The binder covers a patch of helix and loop, with a little strand, on a nuclear transport factor 2 family protein from Rhodobacterales. This surface mixes charged side chains, nonpolar ones and exposed backbone.

The target, possibly one domain of a larger protein: MTVLGPLARQVAEMEAALGQQEWGRAAEFLSPDIRYVVGGQEPRYGIAGIRDYMAAQSAVVEWVGHDLLASVETADMVVIEVISRFCRVSDRRPLALPCTDIYRFGDGVIRDWRVYADLAAIGLGRPE

The starting nanobody: QVQLQESGGGLVQPGGSLRLSCAASGFTISGLVLRWYRQAPGEEREFVAFISKAGDRTNYADSVKGRFTISRDNGKNTLYLQMNSLKPEDTAVYFCVATDKYGDTSWGQGTQVTVSS

This is the structural model for those sequences.
Amino acid sequence: MTVLGPLARQVAEMEAALGQQEWGRAAEFLSPDIRYVVGGQEPRYGIAGIRDYMAAQSAVVEWVGHDLLASVETADMVVIEVISRFCRVSDRRPLALPCTDIYRFGDGVIRDWRVYADLAAIGLGRPE
Amino acid sequence: QVQLQESGGGLVQPGGSLRLSCAASGFTISGLVLRWYRQAPGEEREFVAFISKAGDRTNYADSVKGRFTISRDNGKNTLYLQMNSLKPEDTAVYFCVATDKYGDTSWGQGTQVTVSS
């Protein structure tokens, strides 16, 4: 069982808000100019960038939850290891994807969020 | 889309005080996450202060802690920044920033604060 430090608890609250599409609540934890990078894709900026990516993702896979495996926290960084669980929209197939999320904090909010995962395994690749 | 209007900037001597206001139109502020940012000439915009939607949680940049106070007044639909013990390094354009329930973020046009002896 992983005990979360104070920054990781903020990440968990932010992620819970995003999962419920409660953008106003999620924004309390995010810089309005947050940098969001998924794999090797071009960076997206702002809360709208995260929202737009998640909307595009939901057309391919429905997120159904995740299992927390590990959390590492420094003074200004949180690394979260999870198994993300999806249901593929086209055929309802359950999918599980190991993910690592790296959050960097500045001025008490998340300013940089990077997602490292094999997105091709769930049909989310870099656009060709 | 939220429209934001800052006011209350001006010229002040070091050690002085100012109170900035930000009025929102189109929505009540109770539905918005609100922040202050500032930008000095030739620099990137810098976080100053945050207040939660409920008003029960605040956060400040280290450079302003203990001197600046963010607050909101639901009855007047207005966000405030009380700035005390002002220093020349506080000279900047101050922006009100709002994020609505859809994740859309809006910036005001800014109000100039100049701290000069």

All structures here are modeled, and the effects on binding are estimates that no experiment has checked. Residues are numbered sequentially along each chain, not by an antibody scheme. Each step changes the working design, the best so far, and is compared with it.

What happens when the binder takes G31N in CDR1 and Y102R in CDR3?

Prediction: The pair is favored by the calculation and becomes the working design. Position 31 has no steady target contact before or after, and R102 keeps the tyrosine's backbone hydrogen bond to target R51. Binder K101 gains a backbone-to-backbone hydrogen bond with target G24. The loop may sit better, but neither change can be credited alone.

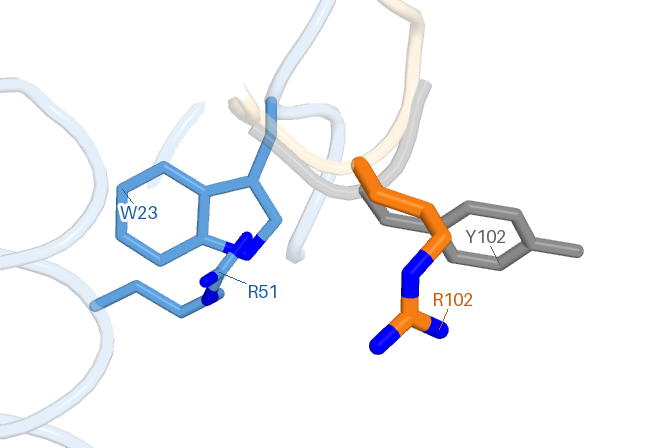
Y102R near target W23 and R51, with the old side chain gray, the new one orange and target residues blue. Here and below, any dashes link polar atoms that lie close in one sampled model; the text follows the consensus of the predictions, so the two can differ.

How does the binder fare with R57Q in CDR2 and D100F in CDR3?

Prediction: It is far less likely to bind, by the model, which finds no reliable placement for it. R57 formed a salt bridge with target E28 that neutral glutamine cannot reproduce. D100 only grazed target W23 and G24, and phenylalanine adds bulk there. Either could be responsible, and both are dropped.

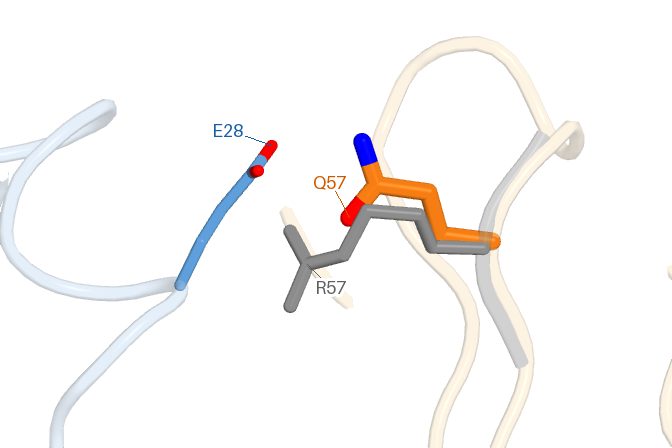
R57Q and target E28, with the variant overlaid on the earlier pose.

What follows from R35Y in CDR1 with G103M in CDR3?

Prediction: The calculation strongly disfavors them, so neither is kept. R35 hydrogen-bonded to the backbone of target A27 and L30 and rested against P32, a reach that tyrosine probably cannot match. G103 lay at the margin of target W23, I47, A48 and R51, where methionine may be too long. The variant has no dependable pose to separate these explanations.

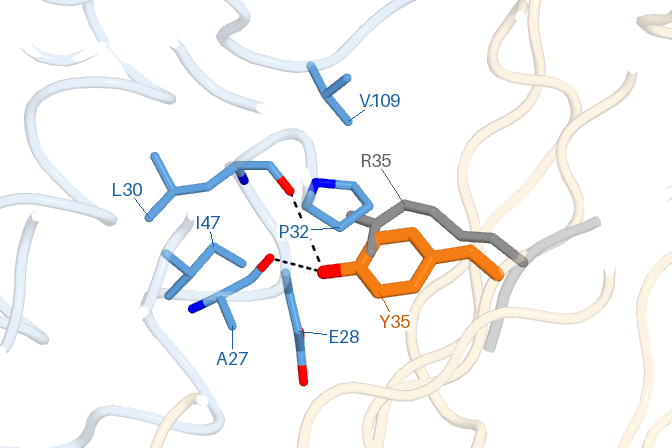
R35Y among target A27, E28, L30, P32, I47 and V109.

What is the effect of F50L in CDR2 with T105E in CDR3?

Prediction: They are predicted to weaken binding sharply and are discarded. Leucine removes the flat ring that lay against target E28. Glutamate puts a charge where T105 brushed the nonpolar target residues P32 and I47. Either might explain why the binder no longer docks convincingly.

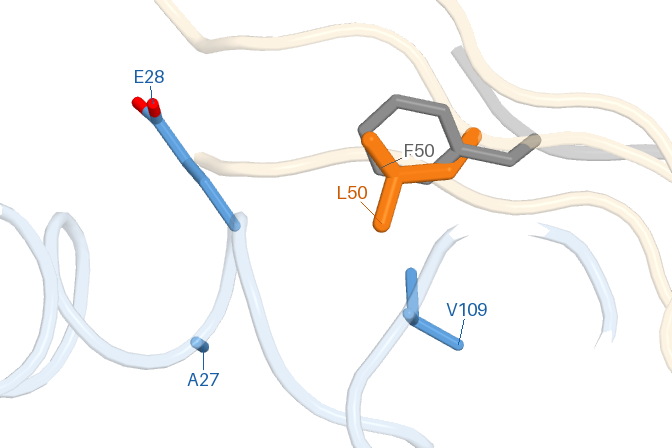
F50L beside target A27, E28 and V109.

What if the binder takes F50Y together with D100F?

Prediction: Binding becomes much less likely in the model, and the working design stands. Tyrosine preserves the ring that met target E28 but adds a hydroxyl, while F100 again replaces a small acid near target W23 and G24. With no trustworthy pose and both changes present, the hydroxyl cannot be judged separately.

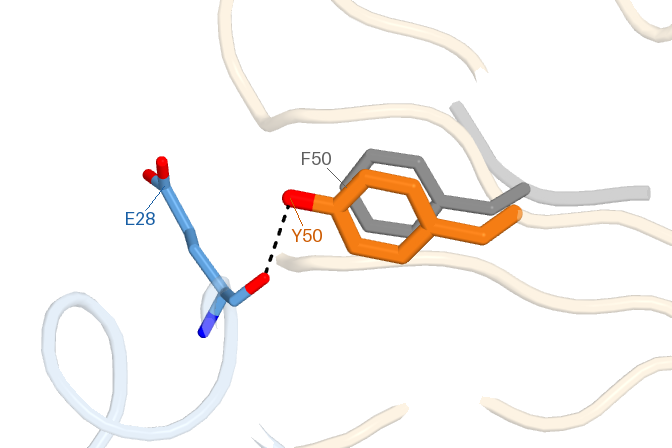
F50Y next to target E28.

Where do N59D in CDR2 and D104R in CDR3 lead?

Prediction: This pair is heavily disfavored by the calculation and set aside, with no clear binding arrangement. N59 hydrogen-bonded to the backbone of target D107; aspartate lacks its donor group and brings an acid near an acid. D104 formed a salt bridge with target R51, which would now face another arginine. Repulsion is plausible at both sites.

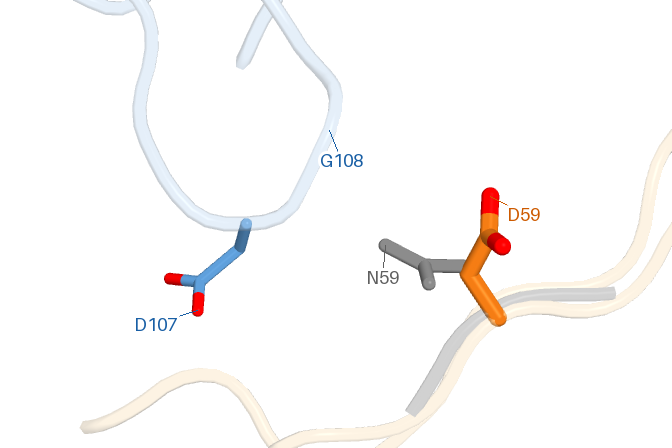
N59D near target D107 and G108, overlaid on the earlier pose.

How do V33K and R35W, both in CDR1, affect the design?

Prediction: A large loss of binding is predicted, and neither carries forward. V33 sat against target E28. Lysine might seem to suit that acid, but it replaces a compact nonpolar contact, and tryptophan is unlikely to reproduce R35's hydrogen bonds to target A27 and L30. No credible pose emerges to show which matters more.

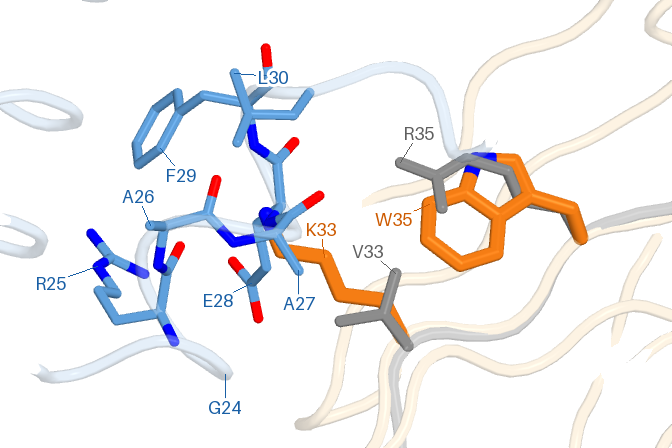
R35W and V33K along target G24 through L30, overlaid on the earlier pose.

What comes of combining R57S and D104A?

Prediction: The model makes this variant far less likely to bind, and it is dropped. The short, neutral replacements cannot form the salt bridges from R57 to target E28 and from D104 to target R51. Docking becomes uncertain, suggesting that at least one of those pairings matters.

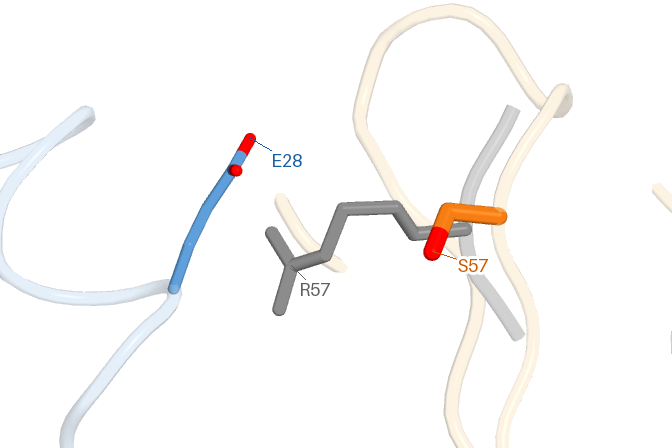
R57S and target E28, overlaid on the earlier pose.

What does K53R in CDR2 do on its own?

Prediction: It is predicted to strengthen binding and joins the working design. Lysine offered a backbone hydrogen bond to target E28. Arginine keeps it, adds a salt bridge to E28 and lies against target G24 and R25. Since the charge is unchanged, the gain probably comes from arginine's reach and broad, flat tip.

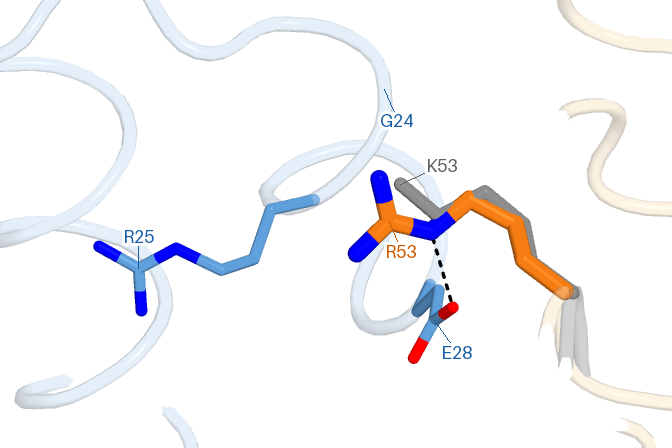
K53R with target G24, R25 and E28.

And what about G103A alone?

Prediction: The calculation favors alanine, which is kept. Where glycine made only glancing contact, A103 nestles against target W23, I47 and R51 and forms a backbone-to-backbone hydrogen bond with target A48. Binder K101 loses its bond to target G24, but filling a small space with a methyl group apparently outweighs that.

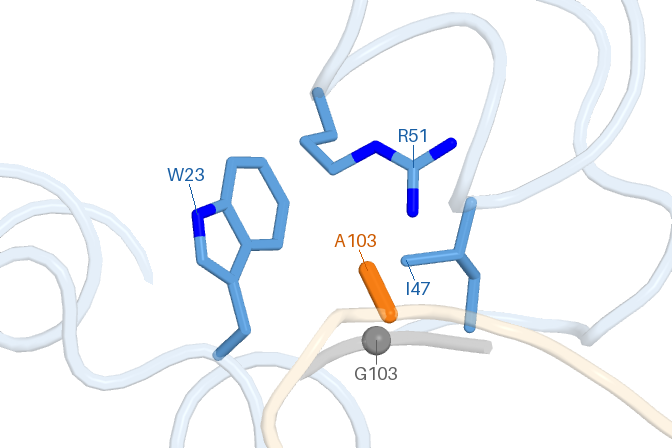
G103A among target W23, I47 and R51.

How does CDR2 respond to R53S and D56S?

Prediction: Binding is predicted to weaken greatly, so the working design stays. S53 retains the backbone hydrogen bond to target E28 and adds a side-chain one, but loses the salt bridge and the packing against target G24 and R25. Position 56 has no steady contact either way, making the loss of arginine the likelier cause.

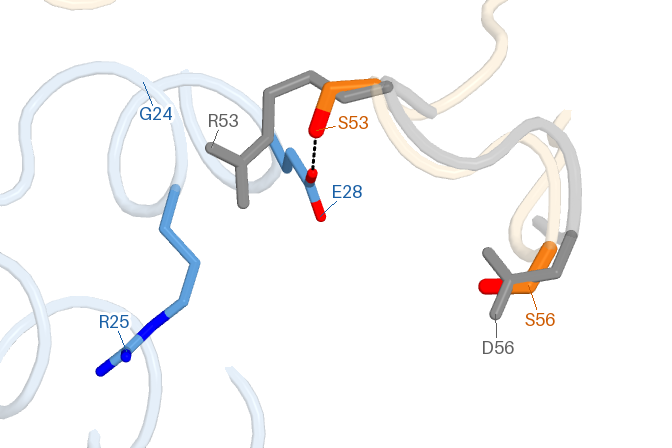
R53S and D56S with target G24, R25 and E28.

What results from T105H by itself?

Prediction: Histidine is strongly disfavored by the calculation and is not adopted. Threonine only skimmed target P32 and I47, yet replacing it leaves no reliable pose. That light contact hardly explains so large an effect; the ring may crowd the site or disturb CDR3.

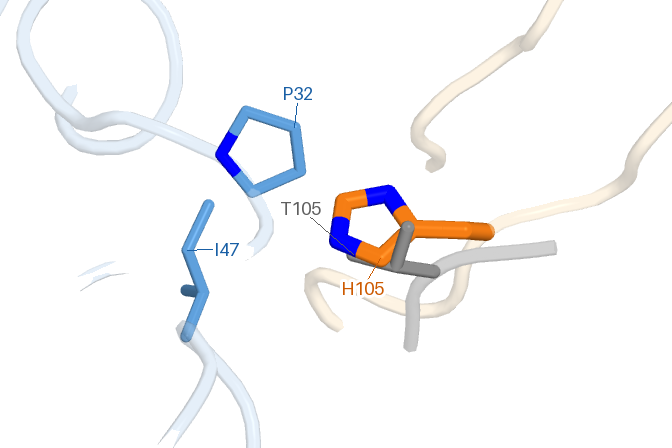
T105H near target P32 and I47.

How does D100Y fare as a single change?

Prediction: By the model, the binder is much less likely to bind, and D100 stays. Aspartate made only faint contact with target G24, so contacts do not account for the tyrosine variant's uncertain placement. D100 may help shape CDR3, which would also fit the steps containing D100F.

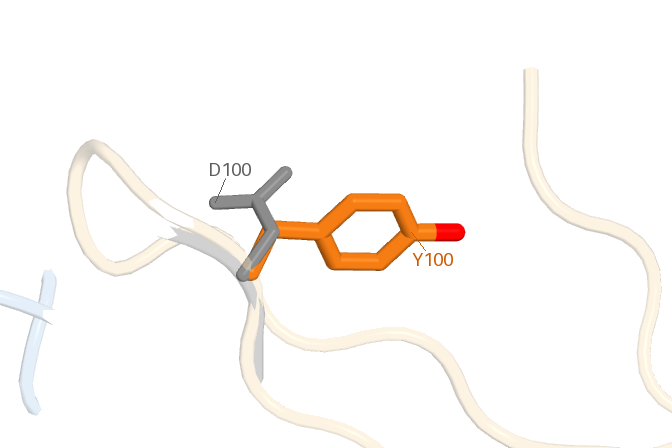
D100Y, with no target residue close enough to be drawn.

What happens with K101E and D104E in CDR3?

Prediction: Together they are predicted to strengthen binding, and both enter the working design. Position 101 still only grazes target W23 and G24, and E104 preserves the salt bridge to target R51. The contacts do not explain the gain, though a longer acid or the altered loop charge might help.

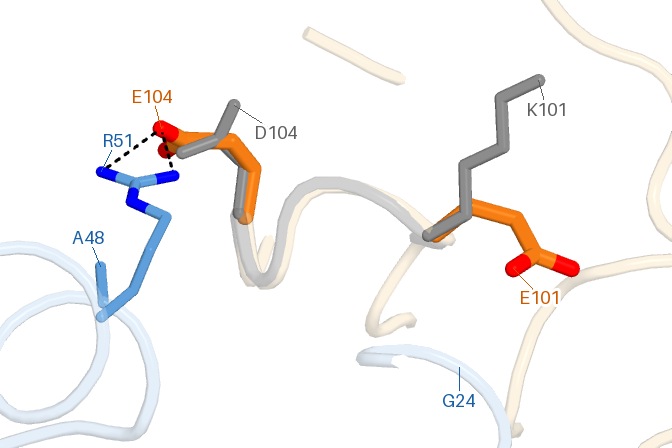
D104E and K101E with target G24, A48 and R51.

What is the result of D100F with R102Y?

Prediction: The calculation disfavors this pair by a wide margin, and it is dropped. F100 has no steady target contact, whereas aspartate brushed target W23 and G24. The restored Y102 keeps the backbone hydrogen bond to target R51. Earlier results cast suspicion on the ring at 100, although losing R102 may contribute.

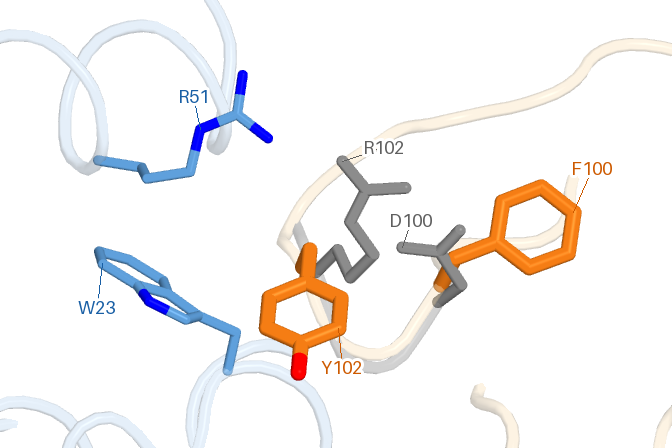
R102Y and D100F with target W23 and R51.

The best design carries G31N, K53R, K101E, Y102R, G103A and D104E. It has a confidently modeled interface and is predicted to bind far better than the starting nanobody.

Its sequence: QVQLQESGGGLVQPGGSLRLSCAASGFTISNLVLRWYRQAPGEEREFVAFISRAGDRTNYADSVKGRFTISRDNGKNTLYLQMNSLKPEDTAVYFCVATDERAETSWGQGTQVTVSS

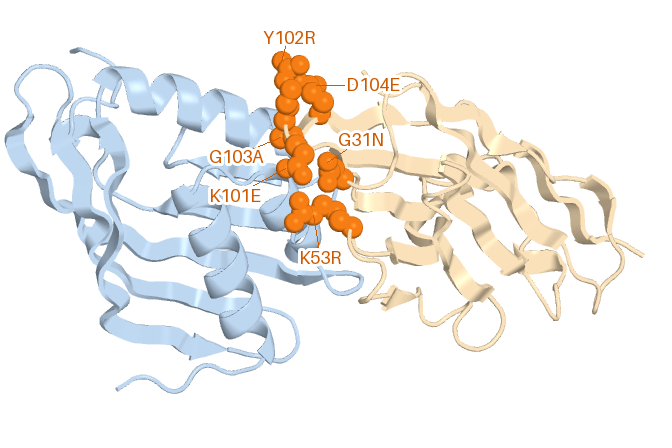
The whole final complex, with the target pale blue, the binder pale orange and side chains that differ from the start as orange spheres.

For this target, the predictions favor surrounding E28 with binder arginines at 53 and 57 and nonpolar packing from V33 and F50. They favor an acid at binder 104 opposite target R51, with binder 102 bonding to R51 through its backbone, and a small alanine at 103 against target W23 and I47. Binder R35 and N59 supply hydrogen bonds to the target backbone, while T99, Y37 and F47, never varied, cover target A27, P32 and D107 respectively.

The calculations argue against aromatic rings at binder 100 and histidine at 105, even though those positions hardly meet the target. Removing the salt bridges, replacing R35 or F50, or setting like charges face to face also looks unfavorable, though that evidence comes only from paired changes.